# Nanobody variants against the cell division protein BolA

Target, BolA from Gammaproteobacteria: MMHNTKRIDLIRQKLQNALNPTLLEIADESYLHKGHIGAKSGAGHFALTITASQLNNLSKVAAHQLIYSALADMIPTEIHALKIKIQS

Starting nanobody, numbered sequentially along the chain: QVQLQESGGGLVQAGGSLRLSCTTSGFTSSLAFVSWFRQAPGEEREFVGRIIRIGGRTRYADSVKGRFTISRDNAKNTFYLQMNSLKTEDTAVYYCAAMDILGEKLYWGQGTQVTVSS

Modelled complex:
């Protein structure tokens, strides 16, 4: 399991390299899903808001496929759940 | 409505083989990935391997690499974990997990026990 700040940095790096987004917001939401505040953030729950030209004109399924492909090496060990919001 | 069911667990001698099955249903679209985990008594759940829908790319934990293989049935809805050259340390409850490509969470099966005797 990777250090908590390193997971967000790596997600950003992989998405920047794969999709060159014009908007990319990443939040670690793991504390929202595990109850006790301050417990270790080991669940890997992230929320992603992204705008990228390669995602334009794709179906929602196809856009999600590109995102999962870019993050493949982190799934499921570092990313257990991924909420994706695509903004055009 | 989403269901994952593991089967194929049992007792096997060290050096032997088992094939586990994970049957999936109720997902609204394609799966993003299917993964296998295992948990021995008193230990944390351990990643075993996963297969991603696009390209069928697989990844395995170092402890099982070269011995375990994930595959899928071309008729869909079933994924396999082929476990060869089993060791006593492979004894655990094995879980499959899957995510819908449009979903937000990982769904888990109930688990199937694998016991490797010497």
């Amino acid at each position: 399991m990777m250090h908590n700040t390193k997971r967000i940095d790596l997600i950003r790096q992989k998405l920047q390299n794969a999709l060159n987004p014009t908007l990319l917001e990443i939040a670690d939401e793991s504390y929202l899903h595990k109850g006790h505040i301050g417990a270790k953030s080991g669940a890997g729950h992230f929320a992603l808001t992204i705008t990228a030209s390669q995602l334009n004109n794709l179906s929602k399924v196809a856009a999600h496929q590109l995102i999962y492909s870019a993050l493949a090496d982190m799934i499921p060990t570092e990313i257990h759940a991924l909420k994706i919001k695509i903004q055009s | 409505q989403v269901q994952l069911q593991e089967s194929g667990g049992g007792l096997v001698q060290a050096g032997g083989s088992l094939r586990l099955s994970c049957t999936t249903s109720g997902f609204t679209s394609s799966l993003a990935f299917v993964s296998w985990f295992r948990q021995a008594p008193g230990e944390e759940r351990e990643f075993v391997g996963r297969i991603i829908r696009i390209g069928g790319r697989t990844r395995y934990a170092d402890s099982v690499k070269g011995r375990f293989t994930i595959s899928r049935d071309n008729a869909k809805n079933t994924f396999y974990l082929q476990m060869n050259s089993l060791k006593t340390e492979d004894t655990a409850v094995y879980y499959c997990a899957a995510m819908d490509i449009l979903g937000e969470k990982l769904y888990w099966g109930q688990g199937t026990q694998v016991t490797v005797s010497s």

All structures and outcomes here are computed predictions, not measurements.

## Phe33Trp

With tryptophan in place of Phe33 in the binder's CDR1, predicted affinity is lower. The phenylalanine rests against BolA's Ile75 and Pro76, whereas the variant cannot be placed reliably on the target. The larger indole may not fit beside that loop. The starting design stays as the parent.

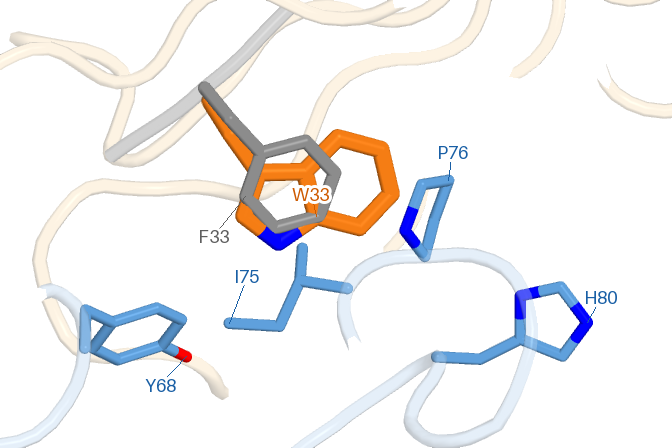
Phe33Trp, with the old side chain gray, the new one orange, and target residues Tyr68, Ile75, Pro76 and His80 blue. The close-ups each come from a single predicted structure, whose polar contacts are dashed; the discussion ignores those that don't recur across predictions.

## Phe33Tyr, Ile101Asp, Glu104Leu, Leu106Ile

Judged against the parent, tyrosine in place of Phe33, aspartate in place of Ile101, leucine in place of Glu104 and isoleucine in place of Leu106 greatly diminish predicted binding. No dependable complex emerges. In the parent's CDR3, Ile101 lies against Val61, His64, Gln65 and Tyr68 of a target helix. Burying a charge there could be costly, though that mutation is not tested alone.

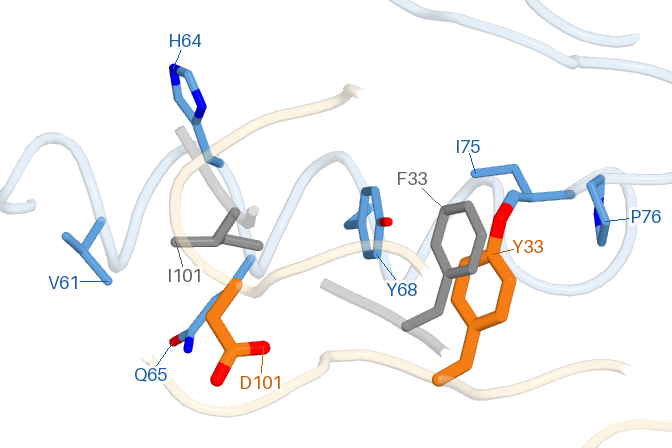
Ile101Asp and Phe33Tyr, with target residues Val61, His64, Tyr68 and Ile75.

## Leu106Gly

The binder carrying glycine in place of Leu106 is predicted to outperform the parent, and replaces it. The CDR3 leucine only grazes BolA's His80, while glycine makes a hydrogen bond with it, backbone to backbone, perhaps because the chain can approach more closely. The nanobody also shifts: its Ala32 backbone gains a hydrogen bond to target Gln65, and framework Phe37 takes over from Phe47 against target Thr77.

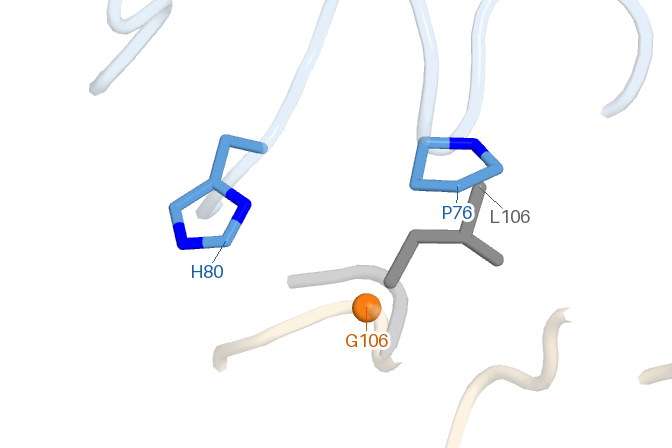
Leu106Gly near target Pro76 and His80, with the old binder superposed on the new pose.

## Ile101Thr, Leu102Asp, Glu104Ser, Gly106Glu

Once the binder has threonine in place of Ile101, aspartate in place of Leu102, serine in place of Glu104 and glutamate in place of Gly106, expected affinity is far lower. The variant finds no convincing orientation. The parent's Ile101 and Leu102 cover BolA's Val61 and His64, so lost hydrophobic packing is one plausible cause.

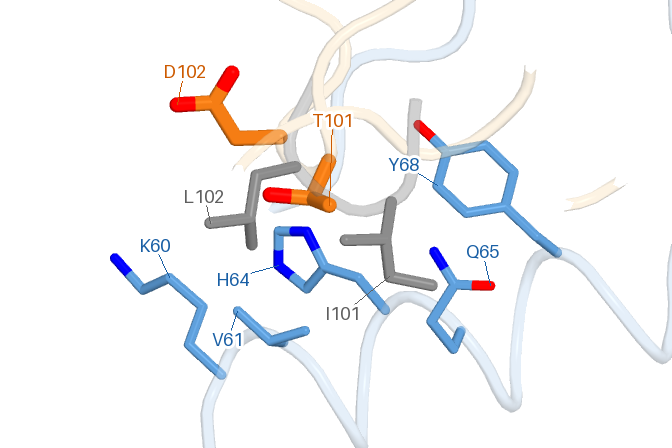
Ile101Thr and Leu102Asp, with target residues Lys60, Val61, His64 and Gln65.

## Leu31Ile, Val34Ile, Met99Phe, Leu102Phe

Relative to the parent, isoleucine in place of both Leu31 and Val34, with phenylalanine in place of both Met99 and Leu102, confers much weaker modelled binding. The parent's two CDR1 residues make no lasting target contact, but its Met99 meets BolA's Tyr68 and Ile75, and its Leu102 meets the helix around target Val61. Rigid rings may fit poorly there, although the variant's structure is too uncertain to tell.

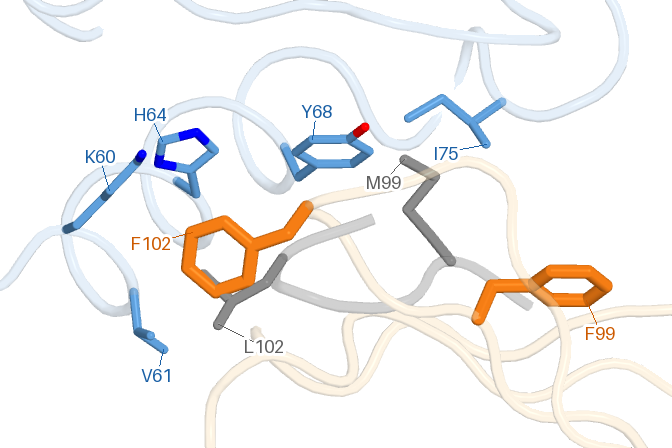
Leu102Phe and Met99Phe, with target residues Val61, His64, Tyr68 and Ile75.

## Arg50Lys

The variant with lysine in place of Arg50 falls far short of the parent in predicted binding. This CDR2 arginine leans on BolA's Ala72, hydrogen-bonds to its backbone and forms a salt bridge with target Asp73. Lysine keeps the charge but yields no reliable complex, suggesting that the guanidinium's reach and multiple donors matter.

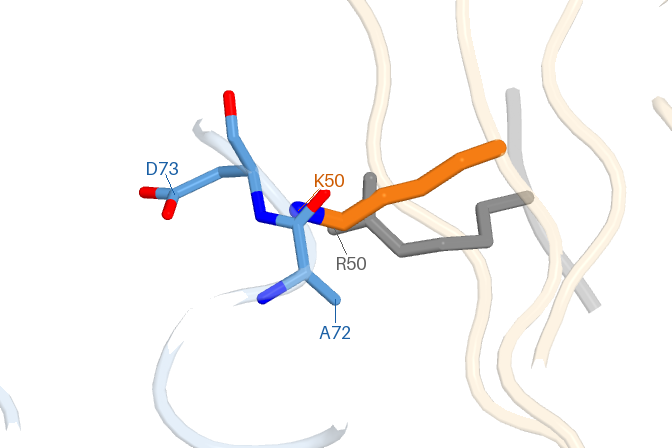
Arg50Lys, with target residues Ala72 and Asp73.

## Gly103Ala

With alanine in place of Gly103, predicted affinity is far higher, and this variant becomes the parent. Glycine's backbone hydrogen-bonds to BolA's Tyr68, yet alanine has no persistent target contact. Instead, the binder's Glu104 gains packing against target Tyr68 and hydrogen bonds to target His64 and the Ile84 backbone, while binder Ile101 and Leu102 give up some helix contacts. The methyl group probably acts indirectly, by restricting the shape of CDR3.

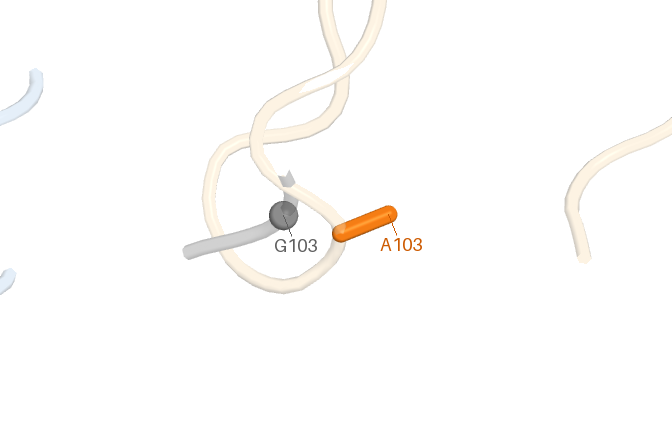
Gly103Ala, with no target residue near enough to draw.

## Met99Ile, Ile101Val, Glu104Arg, Gly106Leu

Against this parent, isoleucine in place of Met99, valine in place of Ile101, arginine in place of Glu104 and leucine in place of Gly106 diminish computed binding. Valine still covers the target helix, but isoleucine lacks methionine's contact with BolA's Ile75. Arginine loses glutamate's hydrogen bonds, and leucine trades the bond to target His80 for packing against Pro76. Any of these losses could contribute.

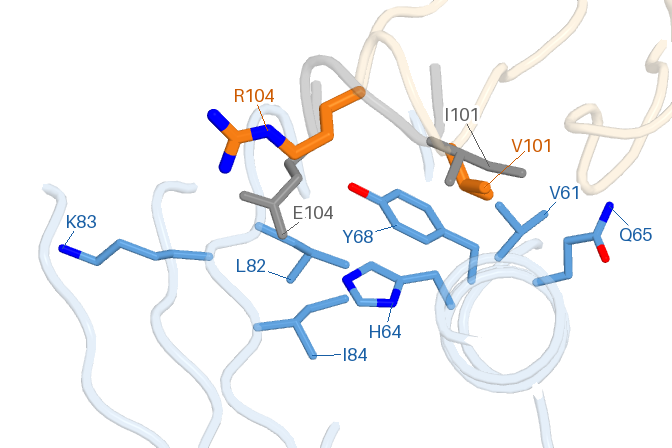
Ile101Val and Glu104Arg, with target residues His64, Tyr68, Leu82 and Lys83.

## Gly106Leu

The binder carrying only leucine in place of Gly106 is predicted to underperform the parent. Leucine again touches BolA's Pro76 at the expense of the backbone bond to target His80. In this background, the added packing apparently does not repay the loss.

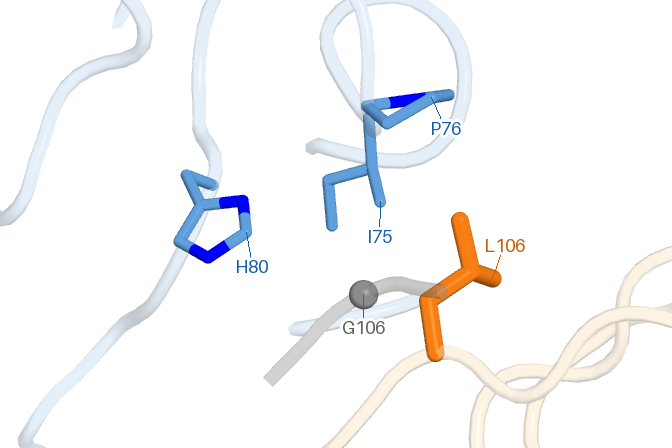
Gly106Leu, with target residues Ile75, Pro76 and His80.

## Ile101Val

With valine in place of Ile101 as the sole mutation, expected affinity is far lower. The shorter side chain keeps BolA's His64 and Tyr68 but exchanges Val61 for Gln65. The binder's Ala32 also loses its hold on target Gln65 and Tyr68, and its Arg50 loses the hydrogen bond to target Ala72. Removing one carbon seems to disturb how the other loops sit in this parent.

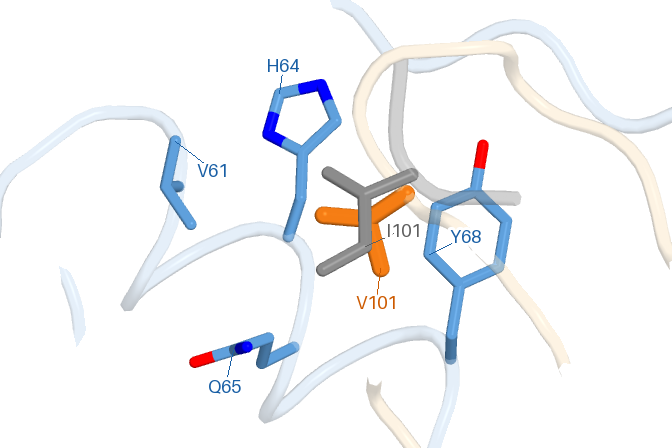
Ile101Val, with target residues Val61, His64, Gln65 and Tyr68.

## Met99Leu

Compared with the parent, leucine in place of Met99 sharply reduces predicted binding. Methionine spans BolA's Tyr68 and Ile75, whereas the leucine variant has no well-defined binding mode. Both residues are hydrophobic, so methionine's flexible, unbranched shape is the likely advantage.

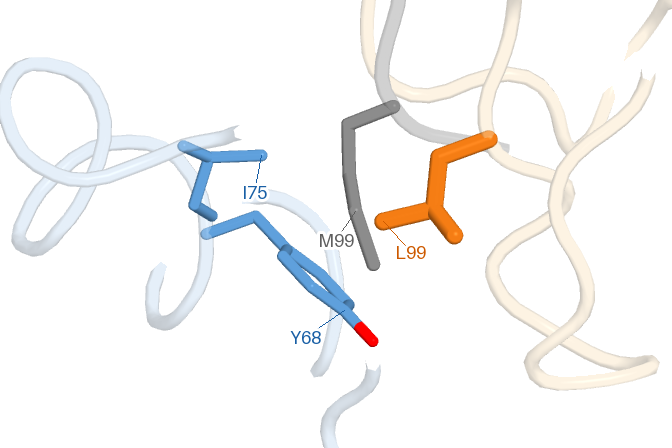
Met99Leu, with target residues Tyr68 and Ile75.

## Ile52Arg, Ile54Met, Gly106Arg, Tyr107Pro

The variant with arginine in place of both Ile52 and Gly106, methionine in place of Ile54 and proline in place of Tyr107 is modelled to bind far less well than the parent. Its position on BolA is unresolved. The parent's Ile52 and Tyr107 only brush the target, and its Ile54 touches target Gln65. Arginine and proline side by side might distort the backbone that bonds to BolA's His80.

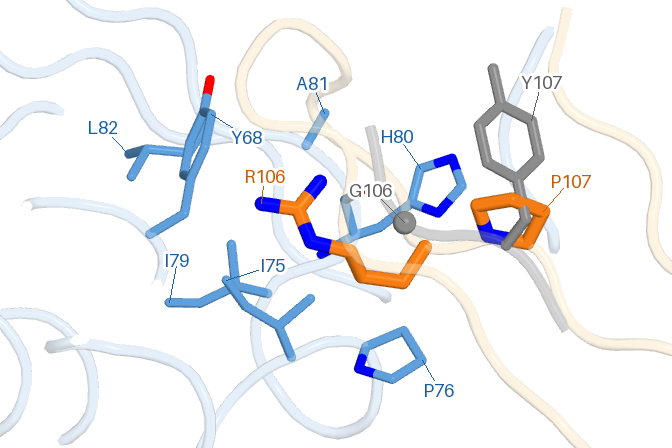
Gly106Arg and Tyr107Pro, superposed on the parent's pose, with target residues Pro76, Ile79 and His80.

## Lys105Trp

Once tryptophan is in place of Lys105, computed affinity is far lower. The CDR3 lysine lies against BolA's Ala81, between binder residues whose backbones pair with target His80 and Leu82. The variant gives no trustworthy complex, possibly because the indole crowds that pairing.

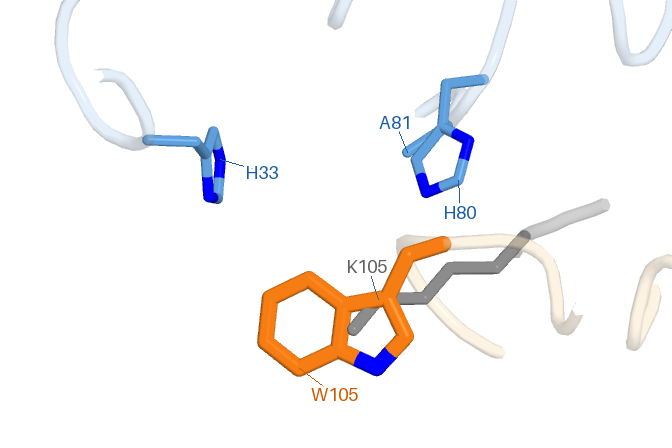
Lys105Trp, with target residues His33, His80 and Ala81.

## Arg53Lys, Ile54Leu, Arg59Gln, Gly106Arg

Judged against the parent, lysine in place of Arg53, leucine in place of Ile54, glutamine in place of Arg59 and arginine in place of Gly106 greatly weaken predicted binding. In the parent's CDR2, Arg53 and Ile54 contact BolA's Gln65, and Arg59 forms a salt bridge with target Asp73. Neutral glutamine cannot keep that bridge, but with the complex uncertain, no single mutation can be blamed.

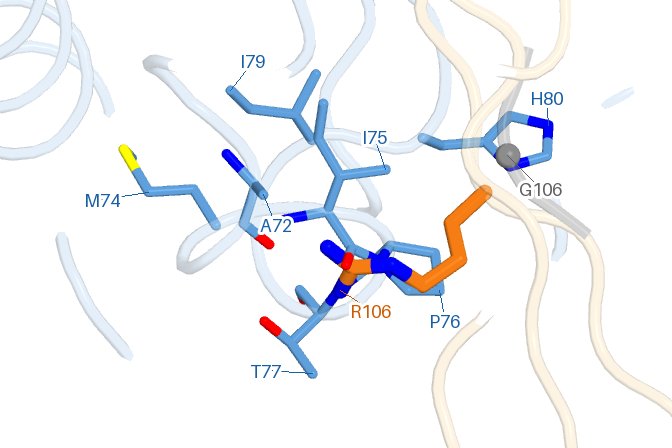
Gly106Arg, superposed on the parent's pose, with target residues Ile75, Pro76 and His80.

## Gly55Asp, Ile101Val, Glu104Arg, Gly106Leu

The binder carrying aspartate in place of Gly55, valine in place of Ile101, arginine in place of Glu104 and leucine in place of Gly106 is predicted to outperform the parent, and replaces it. Valine keeps isoleucine's contacts with BolA's Val61, His64 and Tyr68 and adds Gln65. Arginine merely skims the surface that glutamate bonds to, and leucine exchanges the bond to target His80 for contact with Pro76. The backbones of binder Ser29 and Leu31 gain hydrogen bonds to target Gln65.

Much the same happens in the earlier, unfavorable variant that shares these three CDR3 mutations. This one differs only in keeping Met99 and adding Asp55 in CDR2, which, like the glycine, makes no stable target contact. The contacts do not explain the gain.

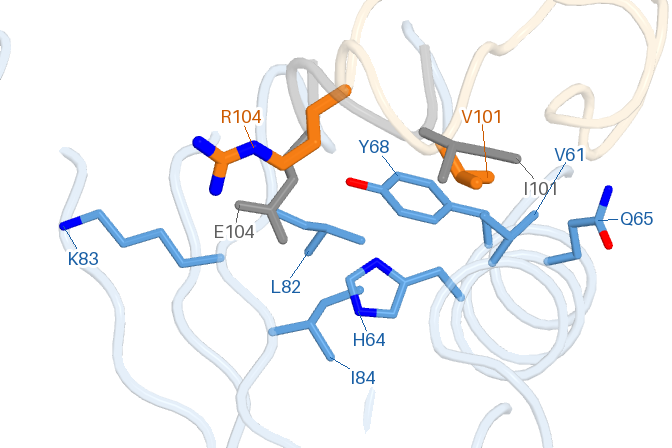
Glu104Arg and Ile101Val, with target residues Val61, His64, Tyr68 and Lys83.

## Met99Trp, Leu102Phe, Arg104Glu, Lys105Gly

With tryptophan in place of Met99, phenylalanine in place of Leu102, glutamate in place of Arg104 and glycine in place of Lys105, predicted affinity is far lower. Tryptophan keeps BolA's Tyr68 and adds Ile75, and phenylalanine retains target Val61. Glutamate only grazes target His80, without recovering its earlier hydrogen bonds, and neither lysine nor glycine holds a contact. Nothing here clearly accounts for so large a drop.

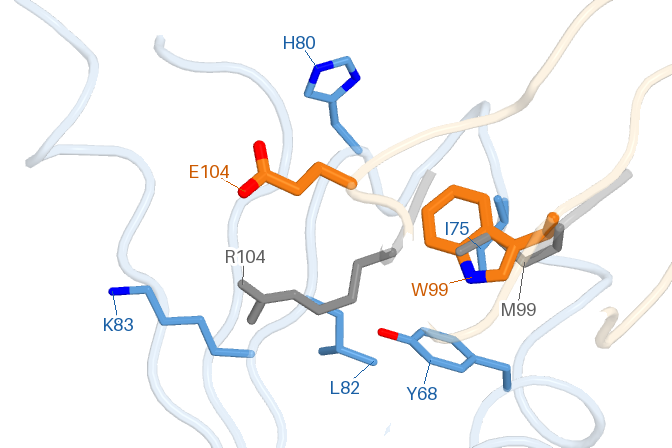
Met99Trp and Arg104Glu, with target residues Tyr68, Ile75 and His80.

## What BolA wants from a binder

The best design, predicted to bind far better than the start, differs from it by Asp55, Val101, Ala103 and Arg104: QVQLQESGGGLVQAGGSLRLSCTTSGFTSSLAFVSWFRQAPGEEREFVGRIIRIDGRTRYADSVKGRFTISRDNAKNTFYLQMNSLKTEDTAVYYCAAMDVLARKLYWGQGTQVTVSS

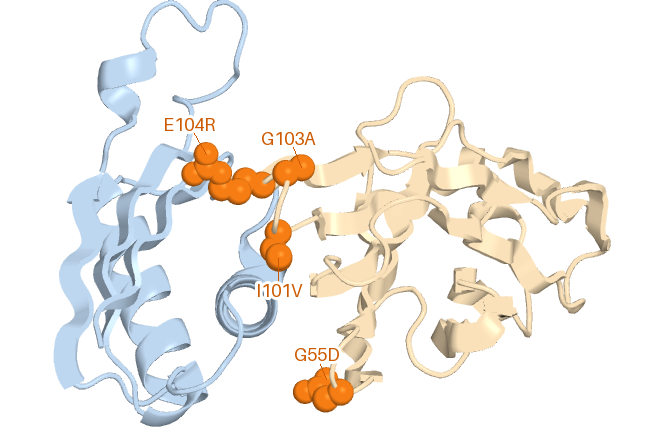
The final complex, with BolA pale blue, the binder pale orange and side chains that differ from the start as orange spheres.

The predictions favor aliphatic CDR3 side chains along BolA's helix from Val61 to Tyr68: methionine at binder position 99, isoleucine or valine at 101, and leucine at 102. They also favor the binder's Phe33 against target Ala72 and Ile75, its Arg50 and Arg59 paired with target Asp73, and its CDR1 backbone bonded to target Gln65. Alanine at binder position 103 gives the largest predicted gain from a single mutation, probably through loop shape.

Other preferences depend on context. In the binder, Val101 and Leu106 each lower predicted affinity alone, yet both belong to the best combination. The predictions disfavor tryptophan at binder position 33 or 105, lysine at 50 and leucine at 99. Less certainly, since the evidence comes from combined mutations, they argue against polar residues at 101 and 102, aromatic rings at 99 and 102, and charged residues at 106.